Q: The target is a STAS/SEC14 domain-containing protein from Cytophagales.

Target sequence: MERIYESKFQSYTLDQDKSYLQAHWSDESEMMVDQDFKDEMEAELKYVEAYKVTKYLIDTLKFGFVINPALQAWTDKHINKKLDELGLQKLAYIVSQDFISQLSIKQTMNESEKQNYETRFFTSLEEAEAWLFA

Starting minibinder: GGGYISLPGLFIVLEALVRAALKKIEKSINEKVRKELLKEAKEEFKEYLDYVSPEDREIAEEIIEESLERLEKKVDEVIEEKRRRR

A: Every structure described here, and every gain, loss or tie, is computed rather than measured.

Q: Would changing the binder's arginine 19 to tyrosine and glutamate 55 to valine improve predicted binding?

A: No, it's a large setback, so the starting design remains the template for further swaps. Arg19, in the first helix, hydrogen-bonds to the backbone of the target's Phe63, whereas tyrosine just rests against Gly64. Glu55, in the third helix, forms a salt bridge with the target's Lys114 that uncharged valine cannot replace. Either loss could matter.

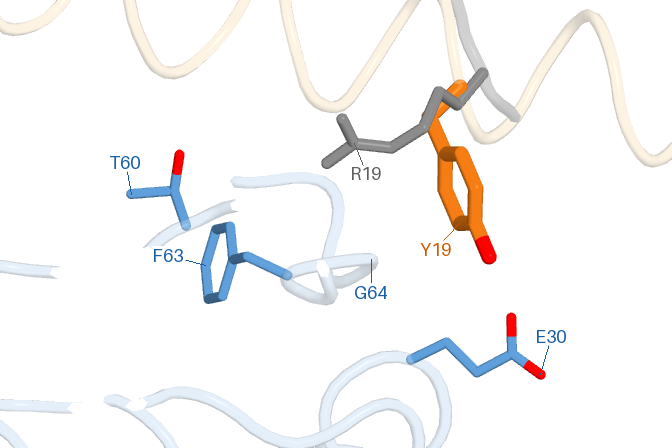
Arginine 19 to tyrosine beside the target's Glu30, Thr60, Phe63 and Gly64, with the old side chain gray, the new one orange and target residues blue. Only one of the repeated predictions is pictured each time, with dashes for its possible hydrogen bonds; only those that persist from model to model count as bonds in the text.

Q: If I change leucine 17 to glutamine and tyrosine 48 to glutamate, does predicted binding go down?

A: Yes, it drops sharply. Polar glutamine gives up leucine's hydrophobic contact with the target's Val66. Tyr48, in the second helix, hydrogen-bonds to the backbone of the target's Ile67 and lies against Asn68 and Pro69; glutamate keeps only Pro69. The binder also shifts, perhaps because both holds on this loop weaken together.

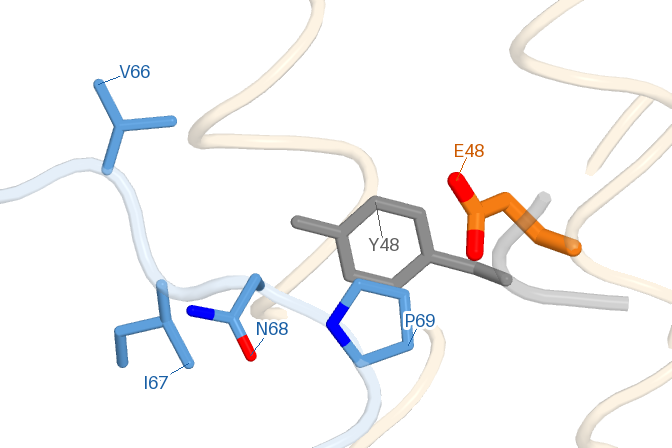
Tyrosine 48 to glutamate, with target residues Val66 through Pro69.

Q: Is the binder expected to bind better or worse after tyrosine 48 to phenylalanine and serine 67 to threonine?

A: Much worse. Phenylalanine still meets the target's Asn68 and Pro69 but lacks the hydroxyl for bonding to Ile67. The binder's residue 67 only grazes the target before and after, so the missing hydrogen bond is the likelier cause.

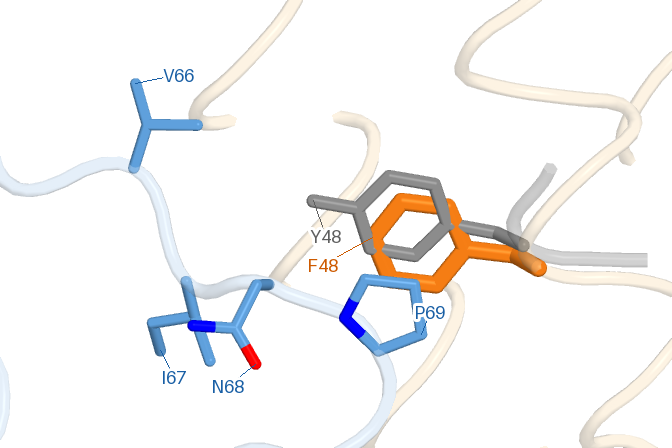
Tyrosine 48 to phenylalanine, with target residues Val66 through Pro69.

Q: With phenylalanine 11 to methionine and tyrosine 48 to leucine, is the prediction better, worse or the same?

A: Worse. Methionine, also hydrophobic, keeps the first helix in touch with the target's Phe99, Leu103, Lys106 and Phe121. Leucine retains Pro69 but loses Asn68 and the bond to Ile67, which again casts suspicion on position 48.

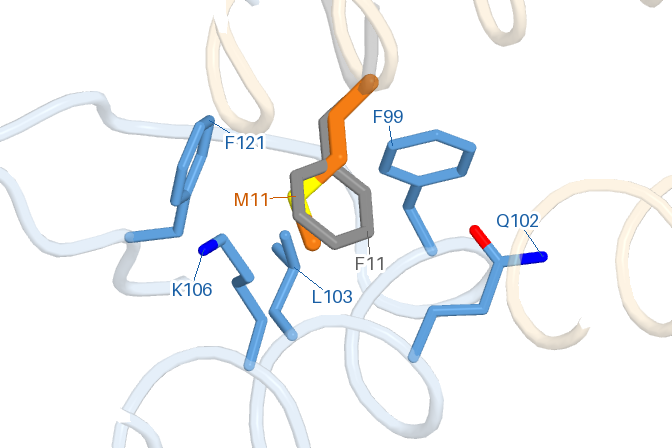
Phenylalanine 11 to methionine amid the target's Phe99, Leu103, Lys106 and Phe121.

Q: Would proline 8 to histidine with glutamate 62 to proline improve on the template in the model?

A: No, it's a major setback, which the contacts don't explain. Histidine keeps proline's contact with the target's Thr119 and adds Phe121, while the binder's Glu62 only brushes the target's Lys106. Proline lacks a backbone amide hydrogen, so it may disrupt the third helix.

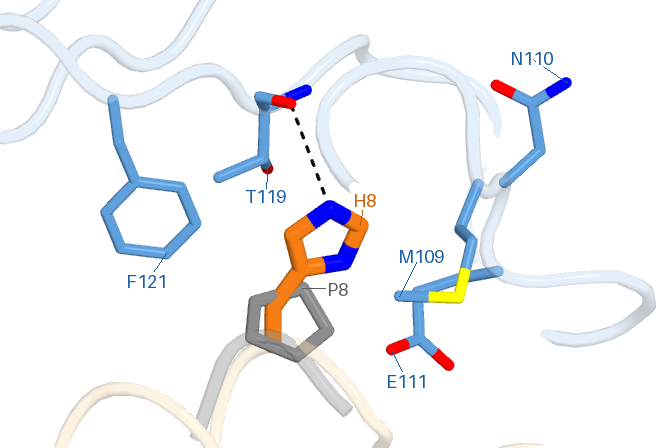
Proline 8 to histidine near the target's Met109, Thr119 and Phe121.

Q: If I introduce tyrosine 48 to aspartate and tyrosine 51 to leucine, does computed binding fall?

A: Yes, steeply. Short, charged Asp48 loses the bond to the target's Ile67 and hardly reaches Pro69. Tyr51 covers the target's Pro69 and Ala70, but leucine meets only Pro69. This surface seems to suit broad rings.

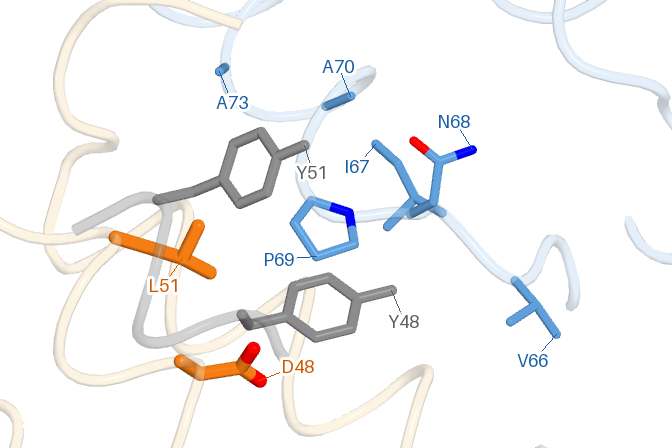
Tyrosine 48 to aspartate and tyrosine 51 to leucine, with the target's Ile67, Asn68, Pro69 and Ala70.

Q: Should it bind better or worse after tyrosine 51 to tryptophan and isoleucine 63 to alanine?

A: Better, by prediction, and this pair becomes the template. Tryptophan's larger ring spans the target's Pro69 and Ala70 and extends to Ala73, plausibly burying more of that helix's nonpolar surface. Alanine gives up isoleucine's contact with the target's Lys106, and the binder's Phe11 trades Leu103 and Lys106 on the target for Ser104 and Thr108. Neither swap can take sole credit.

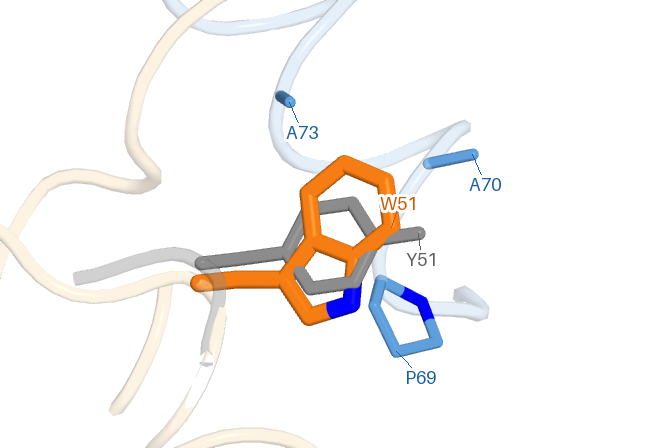
Tyrosine 51 to tryptophan, with the target's Pro69, Ala70 and Ala73.

Q: How does proline 8 to tyrosine with phenylalanine 11 to serine compare with the new template?

A: It is predicted to be far worse. Phe11 nestles among the target's Phe99, Ser104, Ile105, Thr108 and Phe121, while little serine keeps only Phe99. Tyr8 leaves the target's Thr119 for Leu103 and Phe121. The binder shifts, and its Ser6 loses its hydrogen bonds to the target's Asp76. An underfilled hydrophobic site or crowding by tyrosine could be responsible.

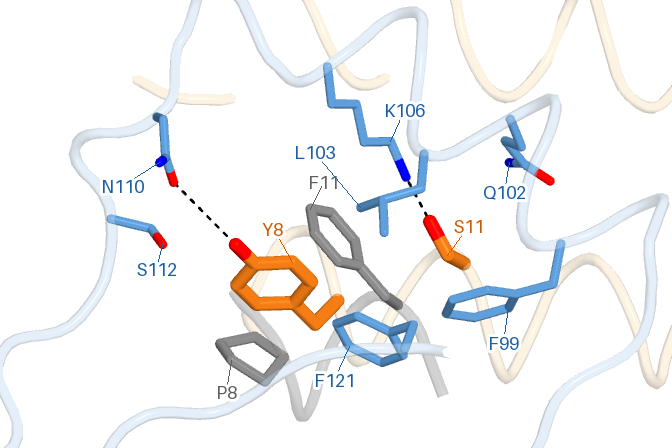
Phenylalanine 11 to serine and proline 8 to tyrosine, with the target's Phe99, Leu103, Lys106 and Phe121.

Q: Would glutamate 47 to phenylalanine and glutamate 62 to lysine improve the predicted binding?

A: No, it's a lateral change, and the template stays. Either side chain at 47 leans on the target's Pro69. Lys62 preserves glutamate's hydrogen bond to the target's Gln107 and adds contact with Ser104. Glutamine's amide can both donate and accept hydrogen bonds, which may be why reversing the charge is tolerated.

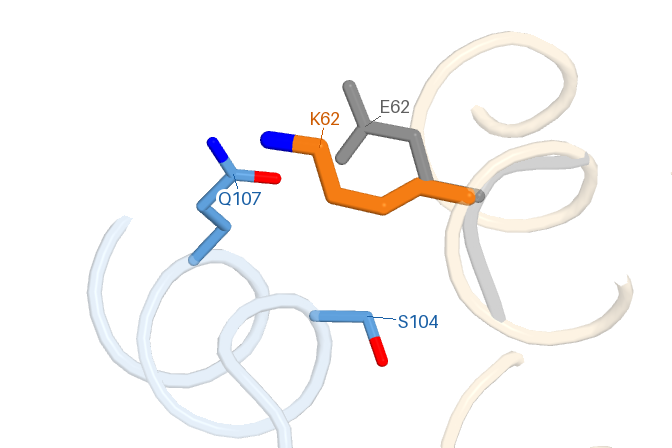
Glutamate 62 to lysine, with the target's Ser104 and Gln107.

Q: With aspartate 56 to glutamate and isoleucine 59 to leucine, does modelled binding go down?

A: No, it holds steady, and neither swap is kept. Glu56 retains the negative charge and the salt bridge to the target's Lys114. Leu59 settles against the target's Gln107, which isoleucine only skims. Both swaps preserve the chemistry of the third helix.

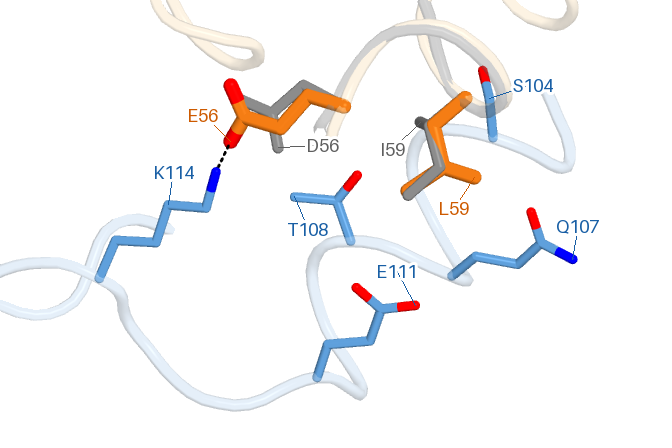
Isoleucine 59 to leucine and aspartate 56 to glutamate, with the target's Gln107, Thr108, Glu111 and Lys114.

Q: Is binding expected to be better or worse after glutamate 15 to aspartate and alanine 16 to leucine?

A: Neither, it should be similar, so the template stands. Shorter Asp15 still touches the target's Phe99 but loses the hydrogen bond to Ser96. Leu16 fills in against the target's Phe63, Gly64 and Ile67, a loop that alanine scarcely reaches. A loss and a gain may be cancelling.

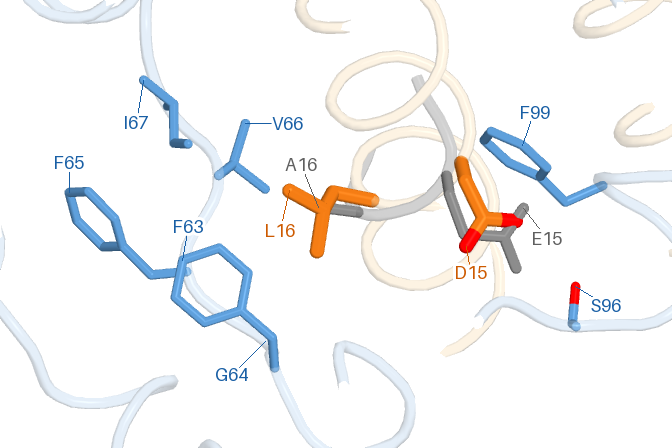
Alanine 16 to leucine and glutamate 15 to aspartate, with the target's Phe63, Gly64, Ile67, Ser96 and Phe99.

Q: Is arginine 19 to lysine with tyrosine 48 to glycine predicted to be better, worse or the same?

A: Far worse. Lysine maintains the hydrogen bond to the backbone of the target's Phe63. Glycine, with no side chain, loses everything Tyr48 does at the target's Ile67, Asn68 and Pro69. It can also loosen a helix, making it the stronger suspect.

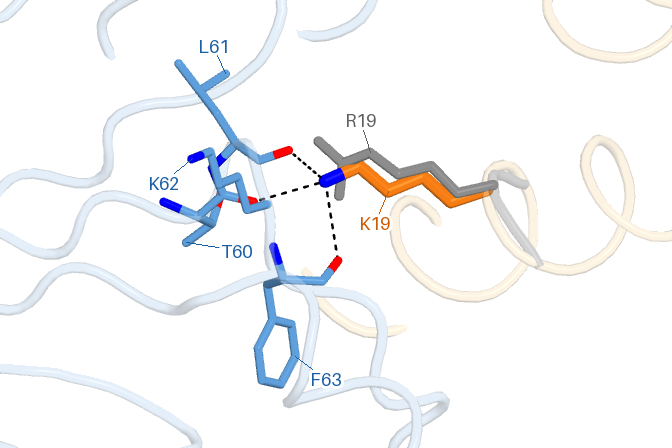
Arginine 19 to lysine, with target residues Thr60 through Phe63.

Q: Would tryptophan 51 to asparagine and aspartate 56 to glutamine be a predicted improvement?

A: No, a setback. Small, polar asparagine keeps the target's Pro69 but uncovers Ala70 and Ala73. Neutral Gln56 exchanges the salt bridge with the target's Lys114 for hydrogen bonds to Ser112 and Glu113. The result fits a preference for a large ring at 51, though the lost charge may contribute.

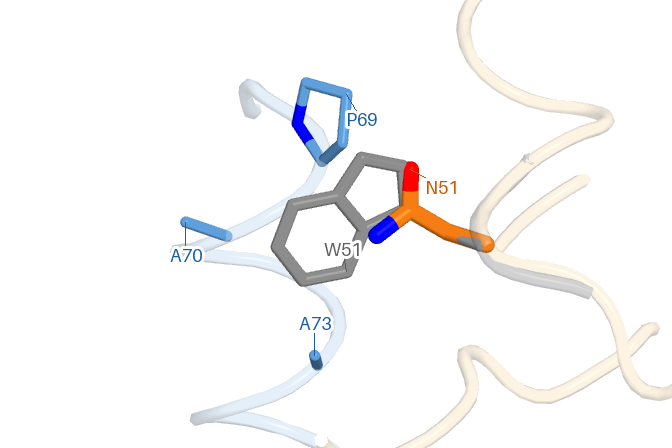
Tryptophan 51 to asparagine, with the target's Pro69, Ala70 and Ala73.

Q: If I change alanine 16 to threonine and arginine 70 to methionine, does predicted binding drop?

A: No, it goes up, and both swaps join the template. Threonine fits against the target's Gly64, Phe65 and Val66, where alanine makes only glancing contact. Met70, in the third helix, gives up arginine's hydrogen bond to the backbone of the target's Asp98 but lies along both Asp98 and Phe99, whose ring suits a flexible nonpolar neighbor. The binder's Phe11 also returns to the target's Leu103 and Lys106. Closer packing at either site could explain the gain.

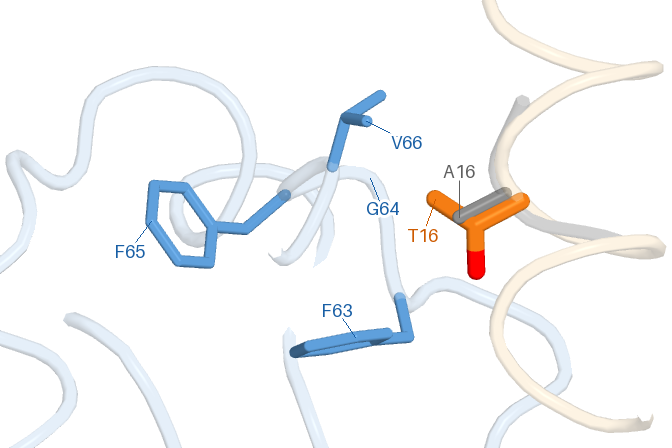
Alanine 16 to threonine, with target residues Phe63 through Val66.

Q: Does the model favor or disfavor arginine 19 to glutamine with aspartate 50 to proline?

A: Neither, binding should be similar, and the template is unchanged. Arg19 now hydrogen-bonds to the backbone at the target's Thr60 and Phe63, and glutamine loses both. Position 50 has no lasting target contact either way. New links elsewhere, including a salt bridge from the binder's Glu62 to the target's Lys106, may compensate.

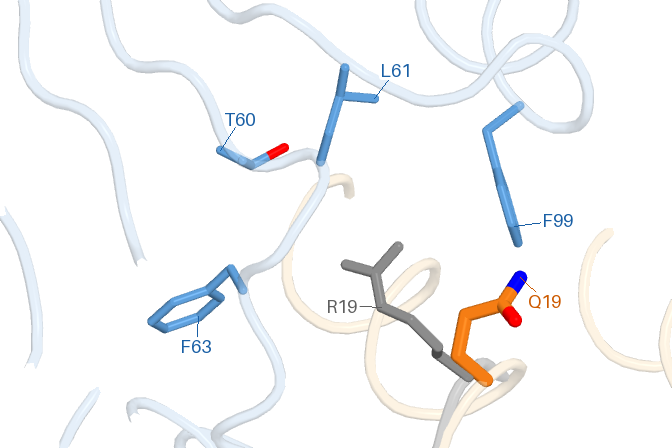
Arginine 19 to glutamine, with the target's Thr60, Leu61, Phe63 and Phe99.

Q: How does isoleucine 5 to valine with tyrosine 48 to phenylalanine fare against the template?

A: Much worse, in the prediction. Valine, in the binder's opening loop, keeps the target's Gln72 and Ala73 and adds Pro69. Phe48 loses the bond to the target's Ile67 and the contact with Asn68. Removing that hydroxyl again accompanies a large drop, this time with a different partner swap.

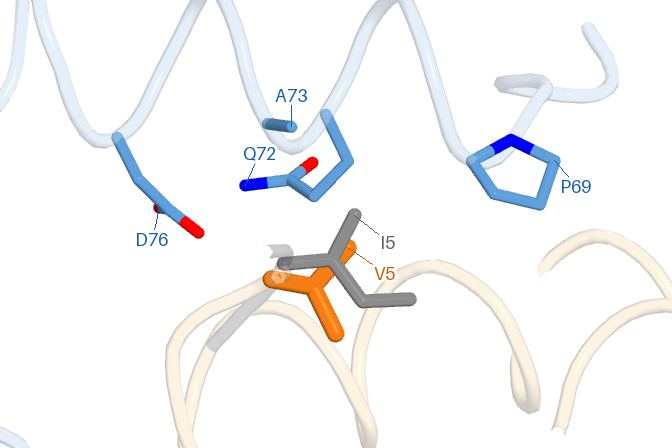
Isoleucine 5 to valine, with the target's Pro69, Gln72, Ala73 and Asp76.

Q: Would arginine 19 to glutamine with leucine 22 to isoleucine improve computed binding?

A: No, it's a setback. Gln19 again forfeits the backbone bonds to the target's Thr60 and Phe63, and the binder's Thr16 slips off the target's Phe65. Residue 22 stays clear of the target. Since Gln19 is tolerated with Pro50, branched isoleucine may be unsettling the first helix, but the contacts leave that open.

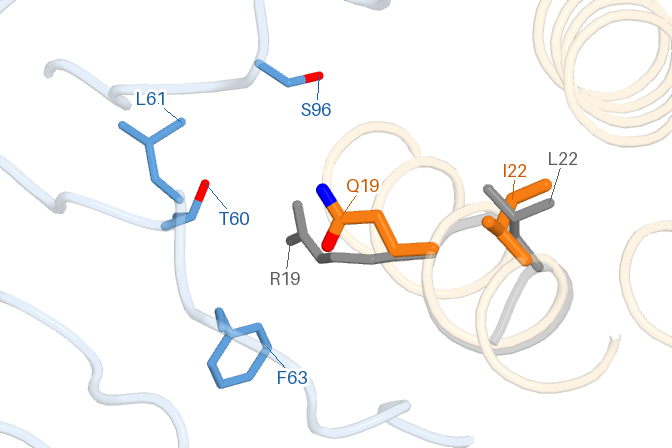
Arginine 19 to glutamine and leucine 22 to isoleucine, with the target's Thr60, Phe63 and Ser96.

Q: If I pair arginine 19 to glutamine with lysine 73 to arginine, does predicted binding go down?

A: No, it holds steady, and the template stays. Position 73 keeps its charge and remains off the interface. The bonds to the target's Thr60 and Phe63 backbone vanish, while the binder's Ser67 gains one to the target's Gln102. Arg19 appears dispensable in this template.

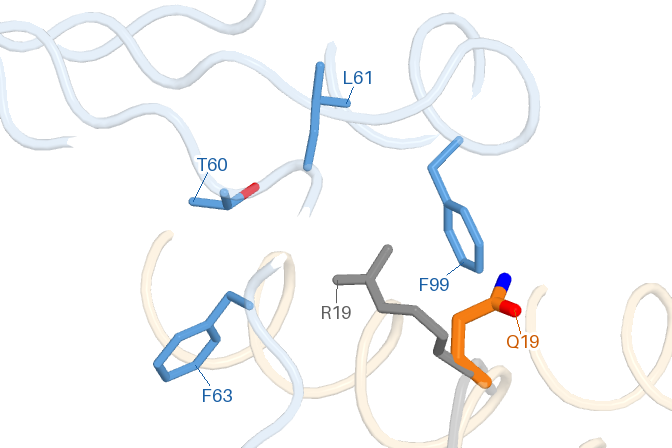
Arginine 19 to glutamine beside the target's Thr60, Leu61, Phe63 and Phe99.

Q: Is binding modelled as better or worse after glutamate 15 to histidine and serine 67 to valine?

A: Worse. Histidine keeps glutamate's hydrogen bonds to the target's Ser96 and its contacts with Val95 and Phe99, but loses the bond to Thr60. Val67 presses on the target's Phe99, which serine only brushes. The cost might come from the lost bond or charge, or from valine's poorer fit in a helix.

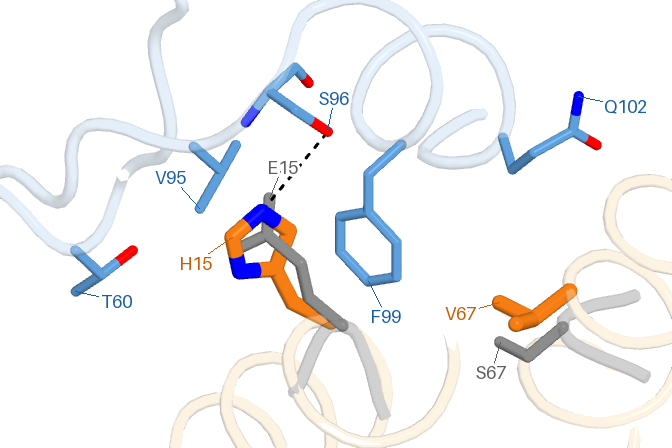
Glutamate 15 to histidine and serine 67 to valine, with the target's Thr60, Val95, Ser96, Phe99 and Gln102.

Q: Which design comes out best overall?

A: The template carrying tyrosine 51 to tryptophan, isoleucine 63 to alanine, alanine 16 to threonine and arginine 70 to methionine. It is predicted to bind better than the start, with a confidently modelled interface.

Final sequence: GGGYISLPGLFIVLETLVRAALKKIEKSINEKVRKELLKEAKEEFKEYLDWVSPEDREIAEEAIEESLEMLEKKVDEVIEEKRRRR

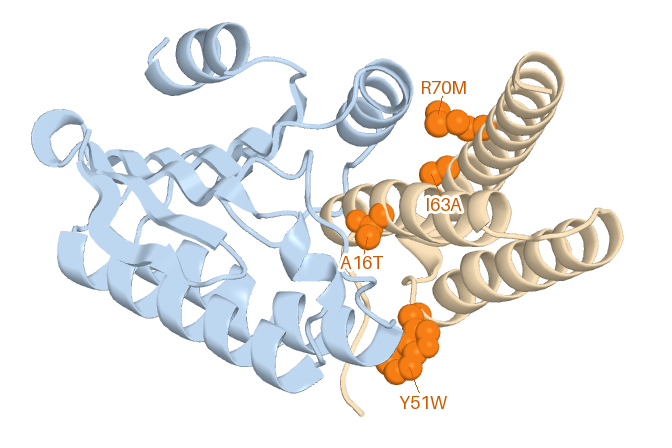
The whole final complex, with the target pale blue, the binder pale orange and side chains that differ from the start as orange spheres.

Q: What does this target want from a binder?

A: The predictions most consistently favor tyrosine at binder position 48, bonding to the backbone of the target's Ile67 and resting on Asn68 and Pro69. Every replacement fares worse, although each comes with another swap. Beside it, they favor a broad ring, Trp51, over the target's Pro69, Ala70 and Ala73.

On the first helix, they favor a large hydrophobic residue at 11 against the target's Leu103 and Phe121, glutamate at 15 reaching Thr60 and Ser96, and Thr16 and Leu17 along the loop around Val66. On the third helix, the best design sets nonpolar Met70 against the target's Phe99 and makes do with small Ala63. The binder's Ser6 and Lys74 add polar links to the target's Asp76 and Asp98, though neither is tested.

Positions 19, 47, 59 and 73 tolerate some change. The predictions argue against removing the Tyr48 hydroxyl, putting small or polar side chains at 11, 17 or 51, and placing proline at 62 in the third helix.